Biochemist: The target is a bacterial sporulation initiation inhibitor: MGRVIAIVNQKGGVGKTTTTVNLAAYLAEAGKRVLVIDIDPQGNASSGFGFDTKILTQGLYEVLLEPQTTVQQVVKAHSDNLHLLPSTPDLAGAAIDLVGQHNREFRLRENLREVIDLYDFILIDNPPSLGLLTINGLVAANSFDYA

The starting minibinder is: GEEELIQLAFNDPDNGPNGWIIFRLFFIREEGADPEDDRVRVVIIDQDGEETEEMSVEEFEEFAEDIAENSGNEDYRIGFLAFLFALDEAEAAQ

Backbone model:
């Protein structure tokens, strides 16, 4: 039983997203259960897996901001072993909307608790800028007691 | 310049029942230098503190390939393949 949470930080967006997509596919083909979290409002990882982010009605924004929306309700299956928590256009406003919220740095971590045992690898495709979205990704990745 | 490529966090039972370790991988390329002069910096963080190692790309690849092939820890094997993927992407980005 192992769990690896990765943050892909490579500058230039295109390289970062390509690395995330290719690594996730490699791990899933190796039989690992993989969750990709597209925390970048540009949505490049979501598009890289074939999802049109502009027609999705729910994504990471709702997981972070809406207490009743769970990861399981929002997650999309690319394949049996490869799932995506997608970006949508609303995600661009999440950093601002989180500012006044309780536990604003910890929203992703808390939402991952209920699904963490479903996956062997979780890959977080961070935005290139700093902000509350980046902080949520870092806090989730650097938390080790999800029990 | 210097670019952080990828961070990996592992559960590491060698550091106790709730043991953990974080690796941050940085790629270093100076303008005008030959690609063979590229460097890697690895920041290693655990419950005892933070360590930093800098090495050539070739040194890091040899180390990472050894772990990816030979570690008894499956998470380390797959995780170090992830480092090699990220490094290959960075080297190709010219």
């Amino acid at each position: 039983m192992g769990r690896v949470i990765a943050i892909v930080n490579q500058k230039g967006g295109v390289g970062k997203t390509t690395t995330t997509v290719n690594l996730a596919a490699y791990l899933a083909e190796a039989g690992k259960r993989v969750l990709v979290i597209d925390i970048d409002p540009q949505g490049n990882a979501s598009s890289g897996f074939g999802f049109d982010t502009k027609i999705l009605t729910q994504g990471l924004y709702e997981v972070l901001l809406e207490p009743q929306t769970t990861v399981q309700q929002v997650v999309k299956a690319h394949s049996d072993n490869l799932h995506l928590l997608p970006s949508t256009p609303d995600l661009a406003g999440a950093a601002i909307d989180l500012v006044g919220q309780h536990n604003r740095e910890f929203r992703l971590r808390e939402n991952l608790r209920e699904v963490i045992d479903l996956y062997d690898f979780i890959l977080i495709d961070n935005p290139p800028s700093l902000g509350l979205l980046t902080i949520n990704g870092l806090v989730a990745a650097n938390s080790f007691d999800y029990a | 310049g210097e670019e952080e490529l990828i961070q990996l966090a592992f559960n590491d039972p060698d550091n106790g029942p709730n043991g953990w370790i974080i690796f941050r991988l940085f790629f270093i390329r100076e303008e005008g230098a030959d690609p063979e002069d590229d460097r890697v910096r690895v920041v290693i963080i655990d419950q005892d503190g933070e360590e930093t190692e800098e090495m050539s790309v070739e040194e890091f690849e040899e180390f990472a390939e050894d772990i990816a092939e030979n570690s008894g820890n499956e998470d380390y094997r797959i995780g170090f393949l992830a480092f090699l993927f990220a490094l290959d992407e960075a080297e190709a980005a010219q």

Structural biologist: The structures and binding effects we discuss, however plausible, are predicted rather than measured.

Biochemist: The first trial makes L5S and Q7N in the binder's first strand. L5 pairs its backbone with target N9 and Q10, while Q7 pairs with target I7 and hydrogen-bonds to N142. Tighter or looser binding?

Structural biologist: Looser, by prediction, so the starting design remains our template. The variant can't be placed reliably, leaving the cause unclear.

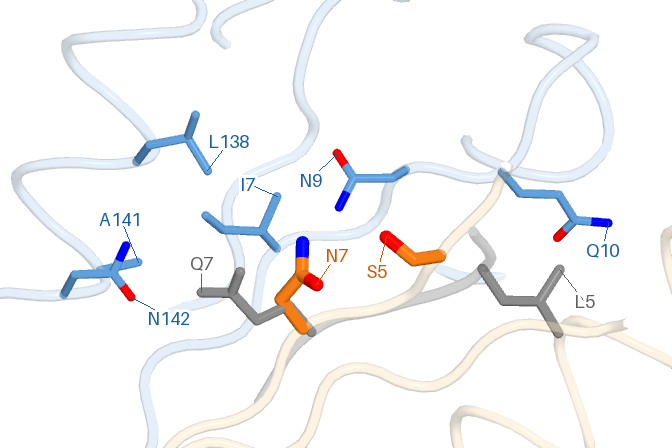
L5S and Q7N overlaid on the template's pose near target I7, Q10 and N142, with old side chains gray, new ones orange and target residues blue. Here and below, any dashes link polar atoms that lie close in one sampled model; a bond that most other predictions lack is treated as absent in the text.

Biochemist: Binder I6 rests against target V8, and A86, in the binder's second helix, grazes target T19. Would I6W with A86T tighten or loosen the grip?

Structural biologist: Loosen it, the prediction says, with no dependable placement. Tryptophan may be too bulky here, though either mutation could be responsible.

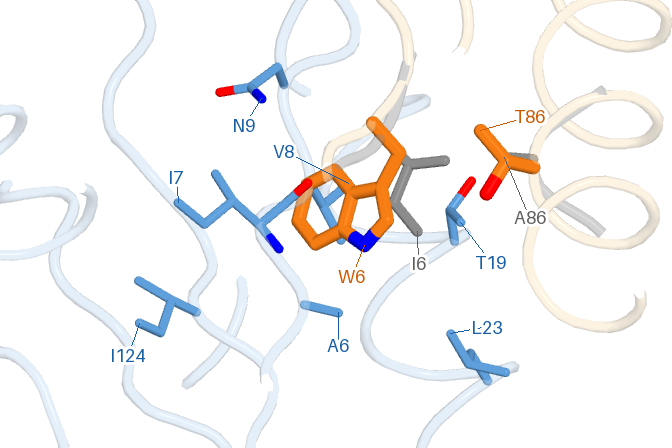
I6W and A86T overlaid on the template's pose near target V8 and T19.

Biochemist: Binder A9 pairs with the backbone of target I5 and contacts F144. Rank A9L against the template: which binds more strongly?

Structural biologist: The template, as modelled. The variant's position is uncertain; leucine may not fit this arrangement of the strands.

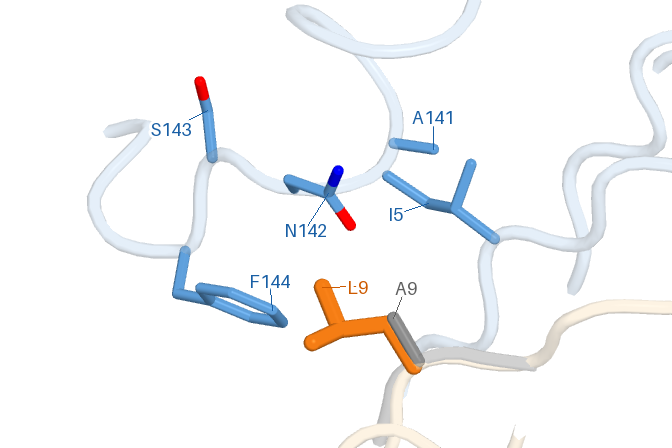
A9L overlaid on the template's pose near target I5 and F144.

Biochemist: The binder's strand residue E4 brushes target N9 and Q10, and its helix residue F85 lies against target L23 and Y26. Does E4M with F85I improve recognition?

Structural biologist: Yes, predicted recognition improves greatly, and this becomes the template. M4 only skims target V8 and Q10, while I85 nestles against target T19, N22 and L23. Binder L8 gains target I5, and binder N11 hydrogen-bonds to target R3 and D145. The strand pairing also shifts by a residue. Perhaps the smaller isoleucine lets the binder reseat, but neither mutation is tested alone.

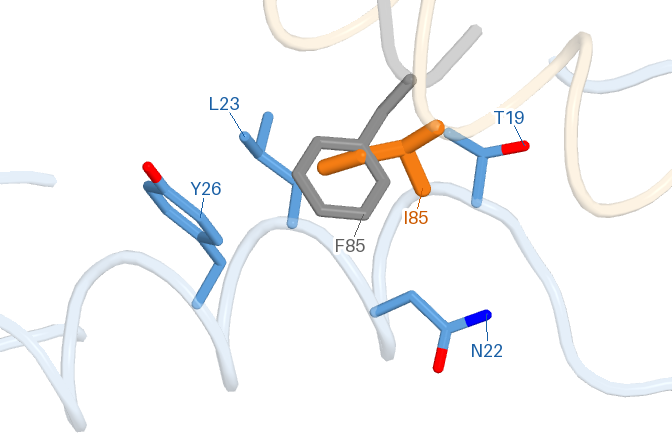
F85I beside target T19, N22, L23 and Y26.

Biochemist: Binder Q7 and A9 now pair with the backbones of target V8 and A6. Tighter or looser after Q7M and A9L?

Structural biologist: Tighter, as computed, and both carry forward. The pairing holds, M7 adds packing against target V8, and L9 reaches target L138 and A141, probably burying more nonpolar surface. A9L alone hurt earlier, so its value may depend on the shifted strand or on M7.

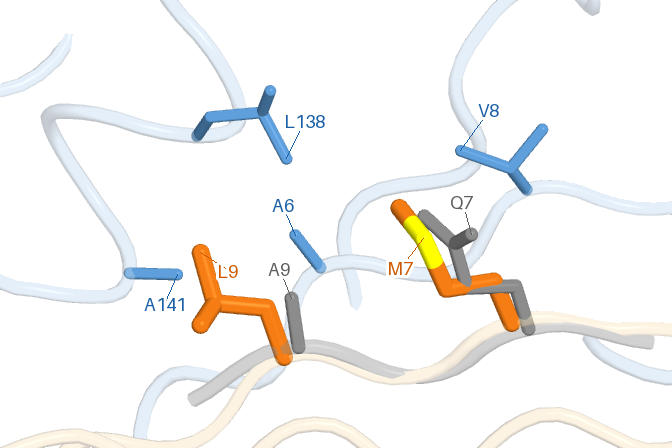
Q7M and A9L with target A6, V8, L138 and A141.

Biochemist: On the binder's helix, L81 leans on target L23 and Y26. Would L81N tighten or loosen the grip?

Structural biologist: Loosen it sharply, in the prediction. No trustworthy arrangement emerges, but a polar amide is probably a poor substitute for leucine against that hydrophobic patch.

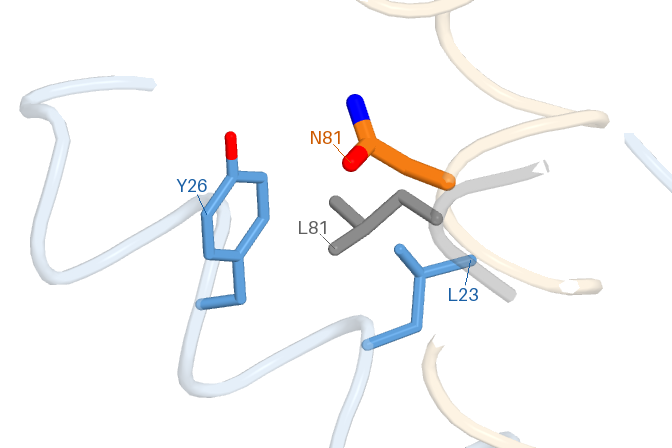
L81N beside target L23 and Y26.

Biochemist: Binder L5 makes a backbone hydrogen bond with target Q10. Which binds more strongly, L5N or the template?

Structural biologist: The template is predicted to. N5 still touches target Q10, but the backbone bond is gone. Asparagine tends to favor strands less than leucine does, which may fray the pairing.

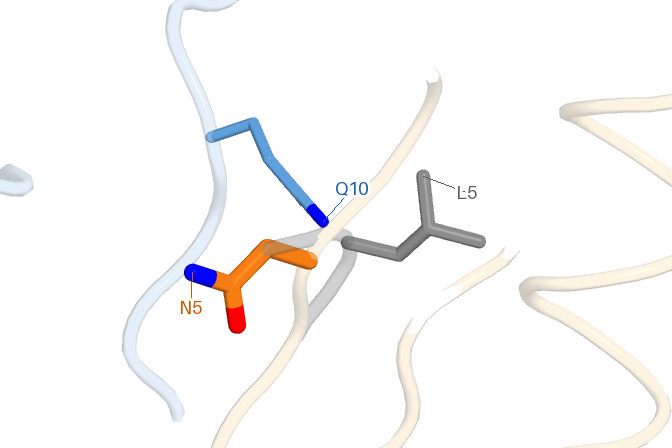
L5N next to target Q10.

Biochemist: D75, on the binder's helix, forms a salt bridge with target R3. Does D75Q improve recognition?

Structural biologist: No, predicted recognition is about the same, and the template stays. Q75 finds no lasting partner, and binder N11 loses its backbone bond to target R3. Those links apparently contribute little overall.

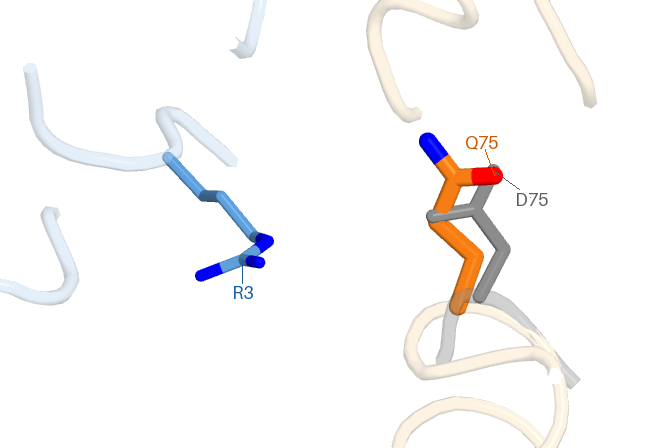
D75Q next to target R3.

Biochemist: Binder L81 sits against target L23 and Y26, and binder A86 now against target T19. Tighter or looser after L81Y and A86W?

Structural biologist: Much looser, by prediction, without a reliable docking. Two larger aromatic side chains may hold the helix off the target, though their effects can't be separated.

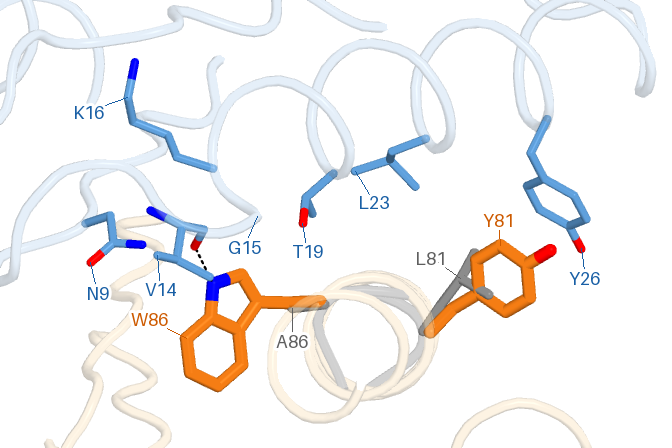
L81Y and A86W near target T19, L23 and Y26.

Biochemist: Binder L5 pairs with target Q10, and binder N11 hydrogen-bonds to target R3 and N142. Would L5Y with N11L tighten or loosen the grip?

Structural biologist: Loosen it greatly, as modelled, and the binding mode is unresolved. Leucine can't make asparagine's side-chain hydrogen bonds, but the tyrosine could equally be the problem.

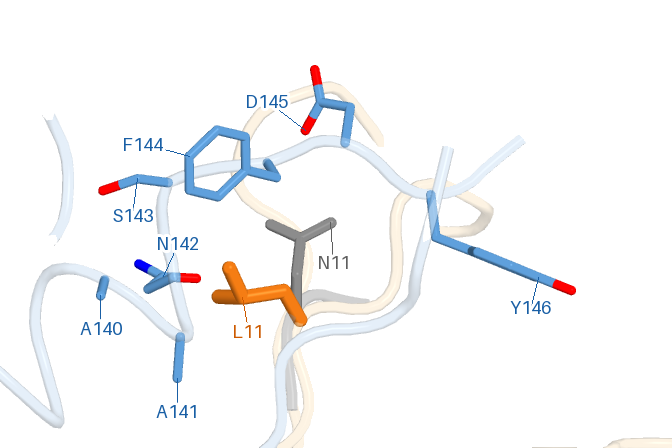
N11L overlaid on the template's pose near target N142 and D145.

Biochemist: Back to binder D75 and its salt bridge with target R3. How does D75N rank against the template?

Structural biologist: The variant is predicted to bind more strongly and becomes the template. N75 hydrogen-bonds to target R3 and Y146. Binder M4 and E74 gain packing against target Q10 and R3 respectively, though binder N11 loses its backbone bond to R3. Since glutamine brought no gain, the shorter amide probably has the reach that suits this spot.

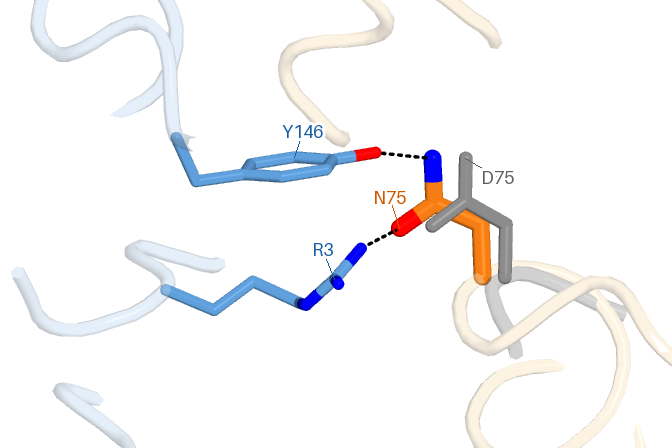
D75N with target R3 and Y146.

Biochemist: Binder M4 rests on target Q10, and P13, in a binder loop, on target D145 and Y146. Does M4E with P13N improve recognition?

Structural biologist: No, computed recognition worsens. E4 only grazes target Q10, and N13 skims target M1 and F144. Binder N11 trades its bonds to target N142 and D145 for backbone pairing with A141, and binder N18 lets go of target N142. Lost packing at either mutated site could explain the decline.

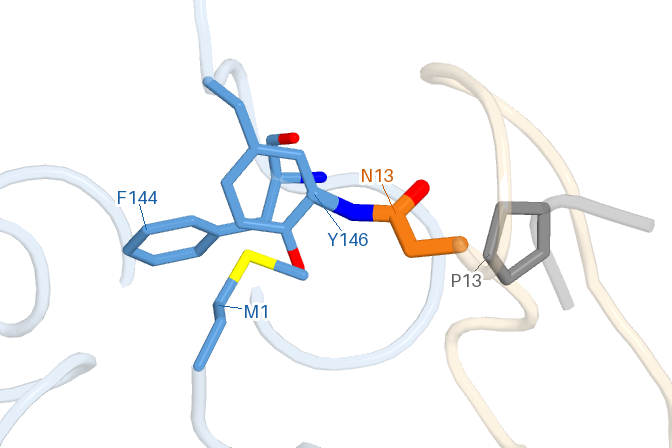
P13N near target M1, F144 and Y146, with the old binder overlaid on the new pose.

Biochemist: A82, in the binder's helix, lightly touches target T19 and L23. Tighter or looser after A82G?

Structural biologist: Looser, the prediction says. G82 keeps only a faint contact with target T19. Binder E3 and N11 gain bonds to target Q10 and A141, but binder M4 and L9 lose packing against target Q10 and L138. Glycine may destabilize the helix and unsettle the wider interface.

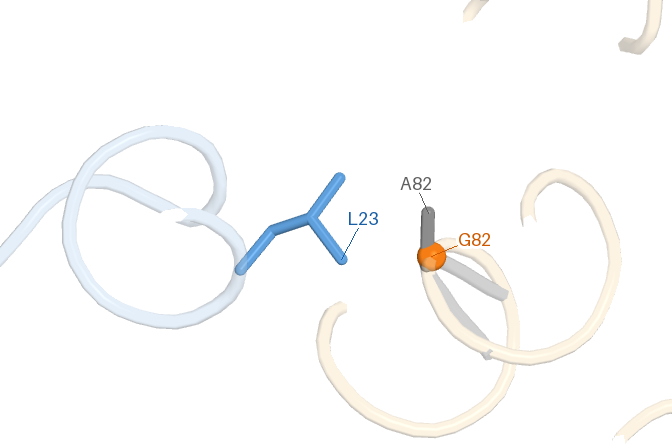
A82G beside target L23.

Biochemist: Binder N11 hydrogen-bonds to target N142 and D145. E89, on the binder's helix, touches target T18 and hydrogen-bonds to T19 and N22. Would N11P with E89G tighten or loosen the grip?

Structural biologist: Neither, likely; predicted binding is similar, so the template stays. P11 settles against target R3 and Y146, G89 has no stable contact, and binder M4 and N18 lose their links to target Q10 and N142. Either the lost hydrogen bonds matter little, or proline's packing compensates.

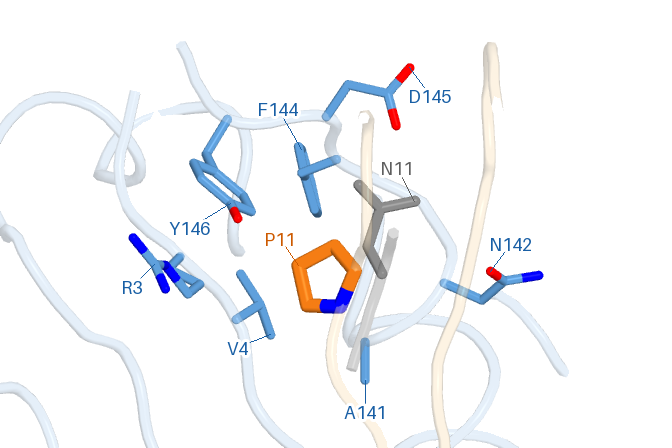
N11P among target R3, N142, D145 and Y146.

Biochemist: Binder M7 pairs with and lies against target V8, while the binder's loop residue G19 brushes target N142. Which binds more strongly, M7Y with G19Q or the template?

Structural biologist: The template, by a wide predicted margin. Y7 keeps the same contacts with target V8, and Q19 finds no steady partner. Binder N11 and N18 lose their bonds to target N142, although N11 gains one to the backbone of target F144. These changes don't readily explain so large a drop.

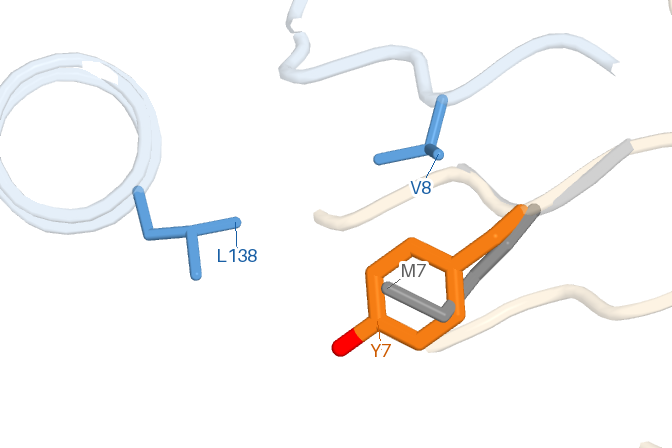
M7Y beside target V8 and L138.

Biochemist: Binder F10 contacts target I5, and binder N75 hydrogen-bonds to target R3 and Y146. Does F10Y with N75Y improve recognition?

Structural biologist: No, predicted recognition worsens greatly, with no credible placement. A buried hydroxyl at position 10 or crowding at 75 could be responsible.

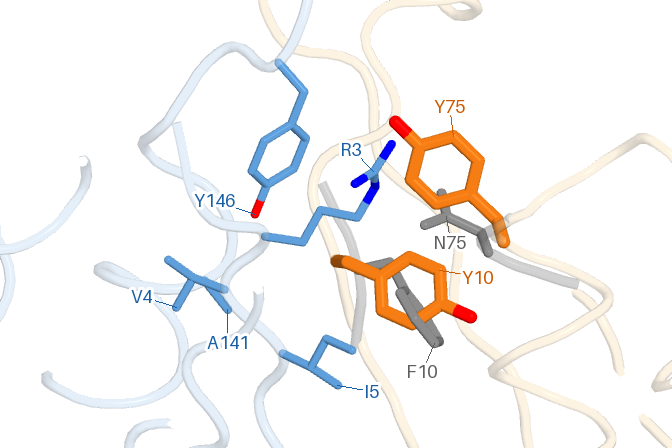
F10Y and N75Y overlaid on the template's pose near target R3, I5 and Y146.

Biochemist: Which design comes out best?

Structural biologist: The one carrying E4M, Q7M, A9L, D75N and F85I. It has a confidently modelled interface and is predicted to bind far better than the start: GEEMLIMLLFNDPDNGPNGWIIFRLFFIREEGADPEDDRVRVVIIDQDGEETEEMSVEEFEEFAEDIAENSGNENYRIGFLAFLIALDEAEAAQ

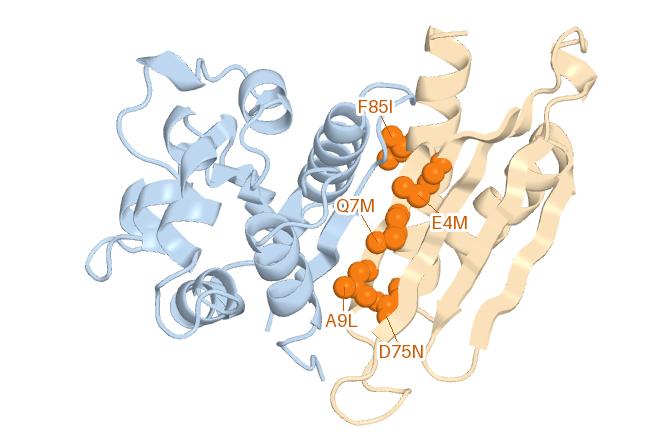
The final complex, with the target pale blue, the binder pale orange and side chains that differ from the start as orange spheres.

Biochemist: So what does this target want from a binder?

Structural biologist: The predictions favor a strand that pairs with target A6 and V8 and presents hydrophobic side chains. Binder I6, L8 and F10 cover target I5 and I7, binder M7 and L9 meet target V8, L138 and A141, and binder M4 rests on target Q10.

Alongside it, they favor a helix with medium-sized aliphatic residues, I78, L81 and I85, over the patch around target L23, and alanine rather than glycine at binder position 82. At the polar edge, asparagine at binder position 75 suits target R3 and Y146, while binder P13 lies against target D145 and Y146. The hydrogen bonds from binder N11 and E89 look replaceable, at least in one combination.

They disfavor asparagine at binder positions 5 and 81. Every variant introducing tyrosine or tryptophan also fares worse, though each carries two mutations, so added bulk calls for caution without being ruled out at any single position.